# Side-chain replacements in a minibinder against a Mobiluncus mulieris MORN repeat variant

The site on this MORN repeat variant from Mobiluncus mulieris poses a mixed chemical problem. Its strands expose aromatic and aliphatic side chains among acidic and basic ones, so a binder must cover nonpolar surface while leaving the nearby charges paired or solvated.

Target sequence: MSSKWPNGIPTKKTVKQAETVLTVFFYPTGGLWRKEYRNKNGELHRTDGPALVVWHPNNQVWLHKYYFHGNLHREGGPAIIEYDENGSLERSEYYRHGCVVDPPETAMFVA

Starting binder, 64 residues: NPYRAYSDAQLAAAEEYLERRLRGEPTFLDLLGPNPGRPRTYSAAQRERLAAKLEQVRAERRAR

Structure prediction before any mutation:
């Protein structure tokens, strides 16, 4: 990938880890834009957290997506979670093995 | 205005993002990774909040 914004700030960095490859993408300001964790087959994948993380330009979390070997999947919580610039929840969806599932009853009371 | 810290490019991206949400179209977030999730529907209150954010972005862009 082209390695730098016009101002010299890196567009991304890649970090090899034991089970995954982490790619970190940056805004032109140098702030974190997104992180992607992928398995050896290039599929989004992570077992101890979200495989895809995106941040708002103000450094608040924007998106978490949980994947297991390329499929949306999370046990014990939503697999897609989106927040606004103030940290308020805007979206919450539950997946198992790539299939949408109903949320727990308490999670259905979202403002 | 919470968007005062955004660059011109970030404001343009935020405007497009909010416009797509209000039109019910996929945003770039939905397209990151396989399976964009369920198509969204919004309550009237959610649409009002999104429209207010879009106006804040547009107001900041007009001020520059």

All structures and binding effects described here are computed, not measured. Each mutant is made from, and compared with, the best design so far, called the parent.

(1) Lys53Met greatly reduces predicted binding. In the parent, this helix 2 lysine forms salt bridges with target Asp84, Glu85 and Glu90. Methionine has similar reach but no charge, and the mutant cannot be placed reliably on the target. Losing the counter-charge to this acidic cluster is the likely cause, and lysine stays.

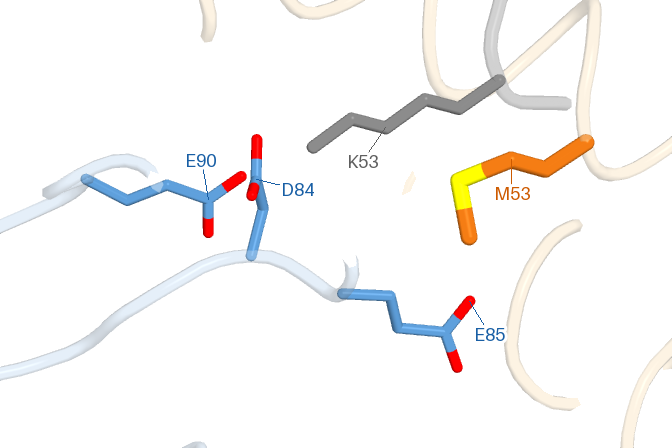
Lys53Met near target Asp84, Glu85 and Glu90, with the old side chain gray, the new one orange and target residues blue. Dashes in these pictures mark polar contacts in a single prediction; the description keeps to bonds found in a majority of the models.

(2) Leu32Tyr scores far below the parent and is discarded. The loop leucine rests against target Arg34, while its backbone hydrogen-bonds to target Lys65. No dependable binding mode emerges with tyrosine, whose larger, polar-tipped ring may not fit where the loop meets the strands.

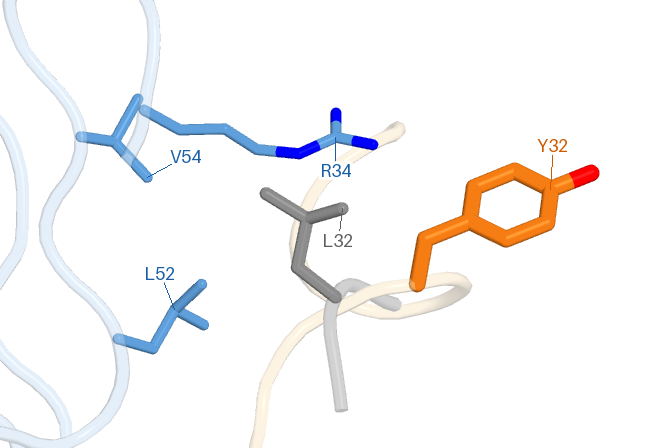
Leu32Tyr overlaid on the parent's pose, with target Arg34, Leu52 and Val54.

(3) With Leu18Tyr, predicted binding is improved. Leucine at this helix 1 position makes no persistent target contact, whereas tyrosine hydrogen-bonds to target Glu85. Its added length and hydroxyl donor suit a carboxylate, which plausibly explains the gain. This mutant becomes the parent.

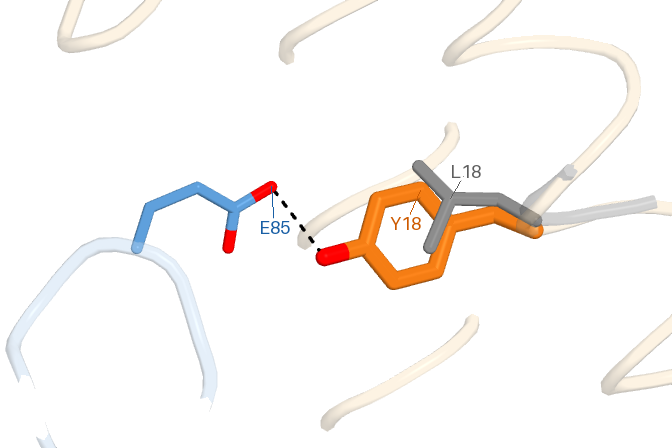
Leu18Tyr with target Glu85.

(4) Asn35Val leaves predicted binding essentially unchanged. The loop asparagine lies against target Leu72 and makes a backbone hydrogen bond to target Lys65; valine only grazes that lysine. Binder Pro36 and Arg38 also lose their backbone bonds to target Arg91, so this stretch appears to tolerate some loosening. The parent is retained.

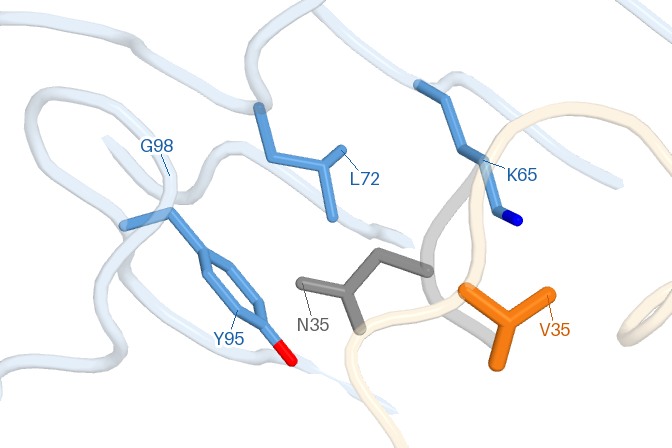
Asn35Val with target Lys65, Leu72, Tyr95 and Gly98.

(5) Arg38Gly scores about level with the parent, which is kept. The loop arginine makes backbone hydrogen bonds to target Arg91 and Glu93 and lies across target Glu93 and Val100. Glycine holds none of these contacts, suggesting that they contribute little net stability.

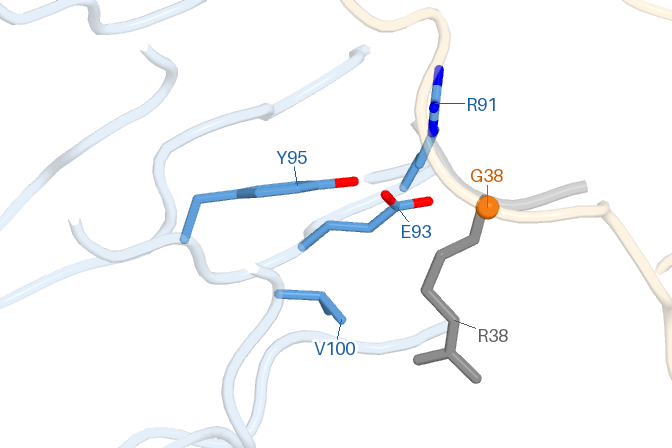
Arg38Gly with target Arg91, Glu93, Tyr95 and Val100.

(6) Asn35Ile reduces predicted binding and is dropped. Like valine, isoleucine gives up the contact with target Leu72 and the backbone bond to target Lys65, and binder Pro36 loses its bond to target Arg91. Because valine incurs these losses without penalty, the contacts do not explain the difference. Isoleucine's extra bulk is one possibility.

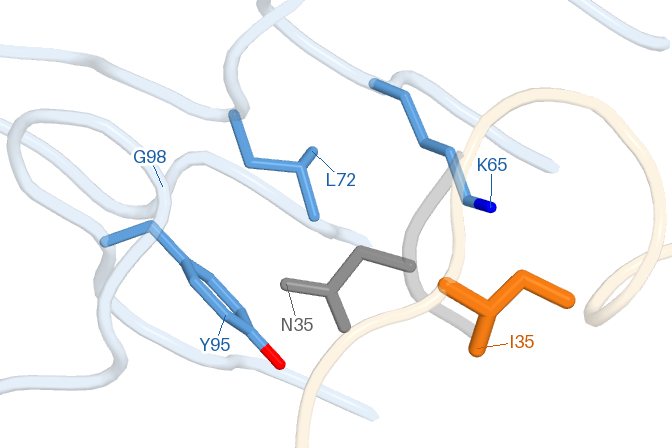
Asn35Ile with target Lys65, Leu72, Tyr95 and Gly98.

(7) For Leu50Val, predicted binding is about the same. The helix 2 leucine only brushes target Glu90, and the shorter valine has no lasting contact. Binder Leu29 gains a backbone hydrogen bond to target Lys65 as binder Asn35 loses its own, and the backbone bonds from binder Pro36 and Arg38 to target Arg91 disappear. The replacement is not adopted.

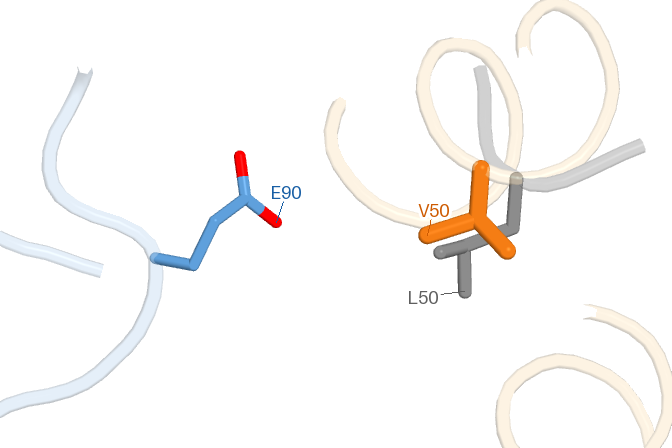
Leu50Val with target Glu90.

(8) Arg40Tyr scores on a par with the parent. The loop arginine forms a salt bridge with target Glu82 but sits against the like-charged target Arg91; tyrosine instead lies against target Arg91 and Glu93. Binder Leu29 and Gln46 gain hydrogen bonds to target Lys65 and Glu90, respectively, while binder Asn35 and Pro36 lose contacts. Relief of repulsion may help offset the missing salt bridge. Arginine remains.

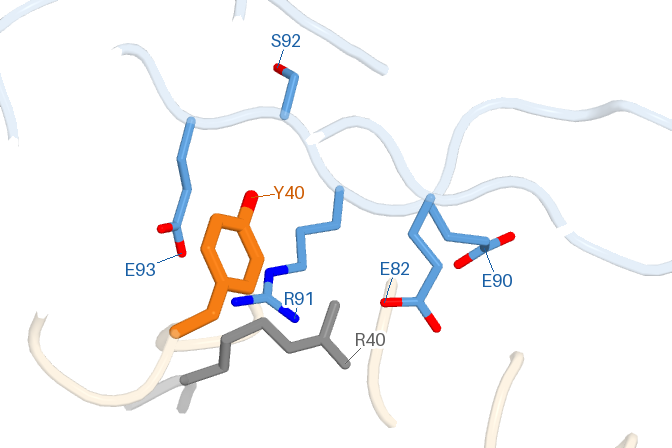
Arg40Tyr with target Glu82, Glu90, Arg91, Ser92 and Glu93.

(9) Leu29Ile has no clear effect on predicted binding. The loop leucine covers target Val54, Trp62 and Leu63 and also touches target Glu82. Isoleucine keeps the nonpolar partners, which seems sufficient, even though hydrogen bonds from binder Tyr17 to target Trp62 and from binder Arg38 to target Arg91 are lost. The parent stands.

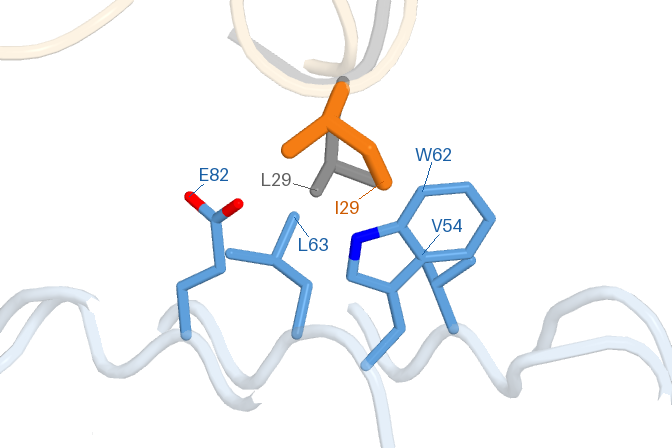
Leu29Ile with target Val54, Trp62, Leu63 and Glu82.

(10) Asp30Ser scores much like the parent and is not carried forward. The loop aspartate pairs with target Arg91 while lying close to the negative charge of target Glu82. Serine engages neither, so removing an attraction and a repulsion together may roughly cancel.

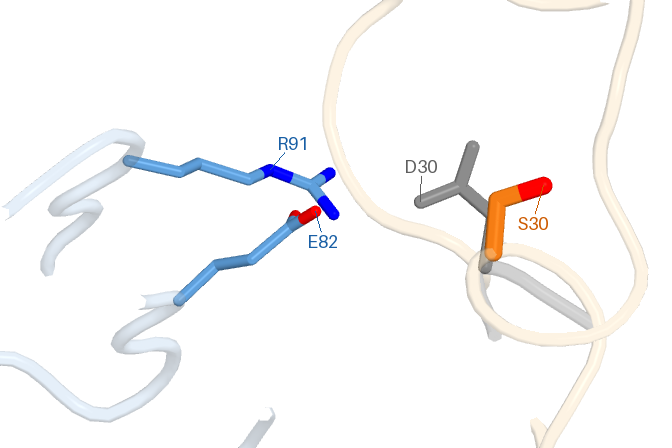
Asp30Ser with target Glu82 and Arg91.

(11) Gln10Asp scores above the parent. At this helix 1 position, both side chains rest on target Pro57, so the direct contact does not account for the gain. Nearby, binder Pro2 now meets target Glu85, and binder Tyr6 meets target Asn58. Aspartate often stabilizes the start of a helix and may help seat the amino-terminal segment. It joins Tyr18 in the new parent.

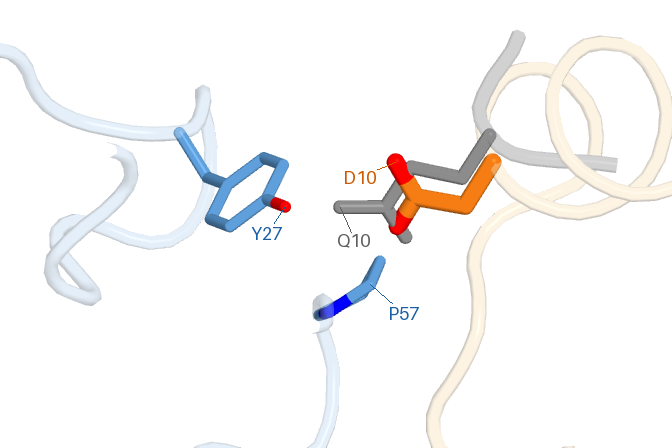
Gln10Asp with target Tyr27 and Pro57.

(12) After Tyr3Leu, predicted binding is effectively unchanged. The tyrosine, in the amino-terminal loop, lies against target Glu85 and hydrogen-bonds to it, whereas leucine scarcely reaches it. New contacts may compensate: binder Ala5 touches target Asn58, and binder Tyr6 hydrogen-bonds to target His56. Tyrosine is kept.

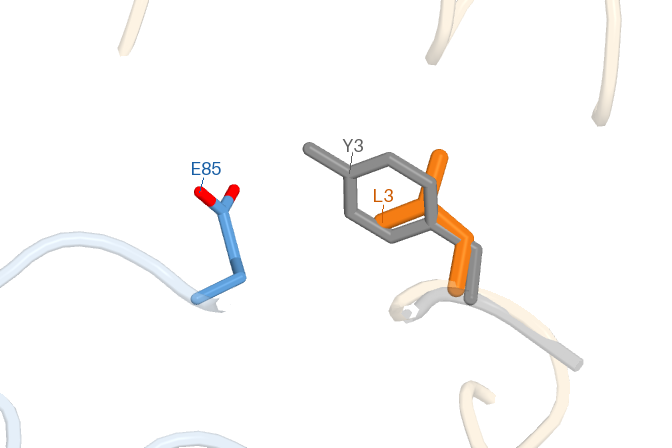
Tyr3Leu with target Glu85.

(13) Arg38Leu scores close to the parent and is set aside. Leucine preserves the backbone bonds to target Arg91 and Glu93 and the packing against target Glu93 and Val100. Together with the glycine mutant, this suggests that the position does not need a positive charge.

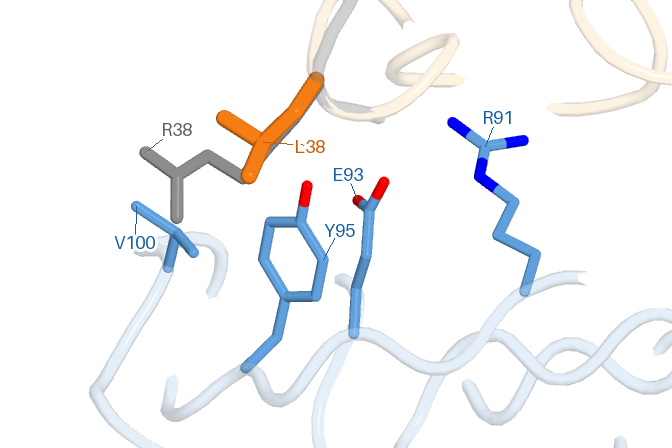
Arg38Leu with target Arg91, Glu93, Tyr95 and Val100.

(14) Tyr3Phe leaves predicted binding about where it was. The ring still lies against target Glu85 but lacks the hydroxyl needed for a hydrogen bond. As with leucine here, that bond appears dispensable. The parent is retained.

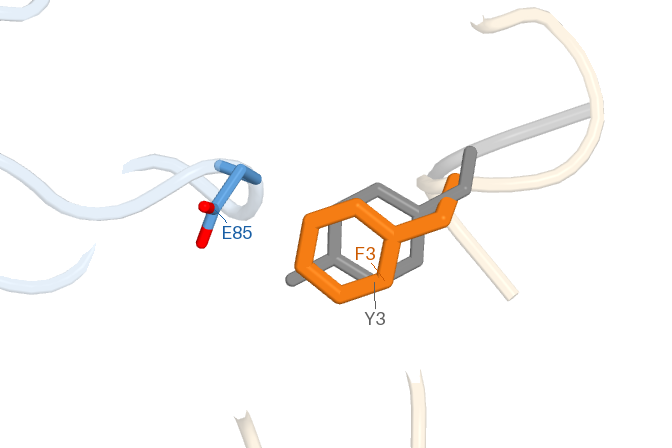
Tyr3Phe with target Glu85.

(15) Pro36Ala is roughly neutral for predicted binding and is not adopted. Both residues make a backbone hydrogen bond to target Arg91, so the loop apparently holds this contact without proline's ring.

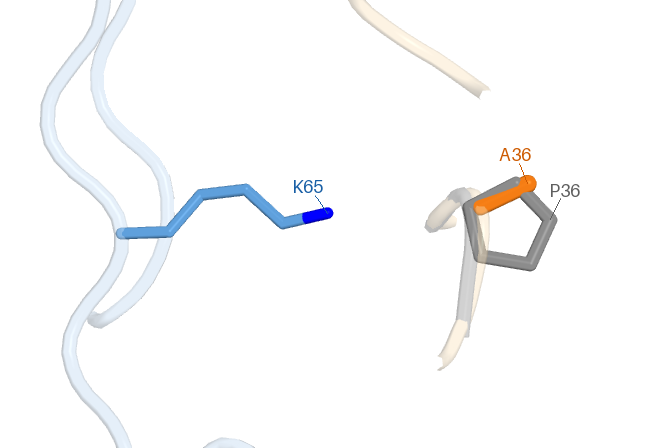
Pro36Ala with target Lys65.

(16) Leu29Pro scores below the parent, and leucine stays. Proline still touches target Trp62 and Glu82 but no longer reaches target Val54 or Leu63. Binder Phe28 gains contact with target Trp33, while binder Leu32 leaves target Arg34 and binder Arg38 loses its backbone bond to target Arg91. Since isoleucine is tolerated, poorer coverage of the nonpolar patch is a likely cause, perhaps compounded by proline's constrained backbone.

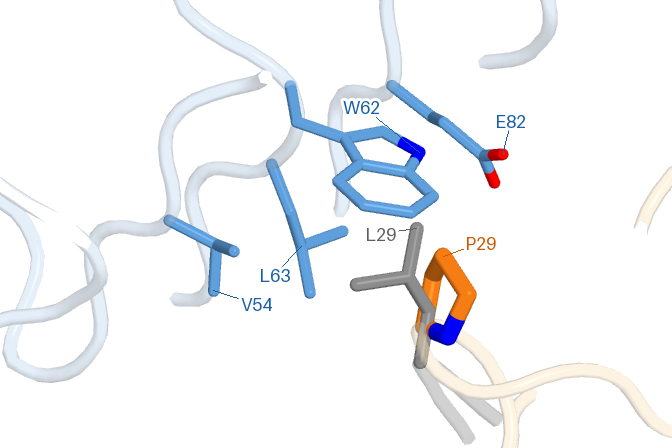
Leu29Pro with target Val54, Trp62, Leu63 and Glu82.

The best design overall is Gln10Asp/Leu18Tyr, which scores above the starting binder and has a confidently predicted interface.

Final sequence: NPYRAYSDADLAAAEEYYERRLRGEPTFLDLLGPNPGRPRTYSAAQRERLAAKLEQVRAERRAR

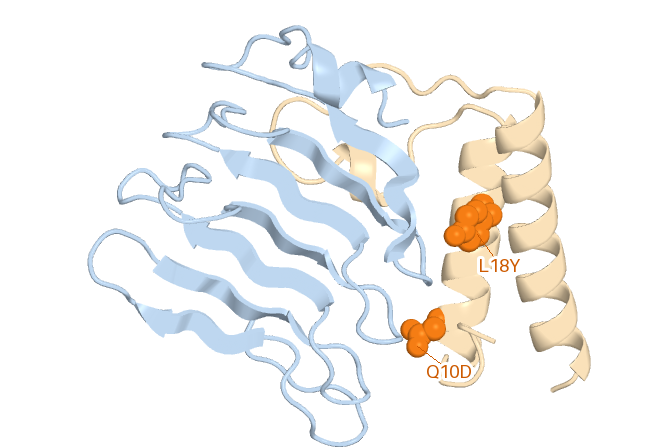
The final complex, with the target pale blue, the binder pale orange and the Gln10Asp/Leu18Tyr side chains as orange spheres.

The predictions favor a binder that answers both the acidic and the nonpolar parts of this site. Binder position 53 appears to need a positive charge facing the cluster around target Asp84, its salt-bridge partner in the final model. Position 29 suits leucine or isoleucine spanning target Val54, Trp62 and Leu63, and position 32 suits leucine against target Arg34. Predicted binding is improved by tyrosine at position 18, hydrogen-bonding to target Glu85, and by aspartate at position 10, possibly through an indirect effect. Binder Tyr17, Arg21, Phe28 and Pro34 also contact the target, but their importance is untested.

Binder positions 3, 30, 36, 38, 40 and 50 accept the single replacements tried, so a modelled contact is not necessarily a required one. The predictions disfavor uncharged methionine at position 53, bulky tyrosine at 32, proline at 29 and isoleucine at 35.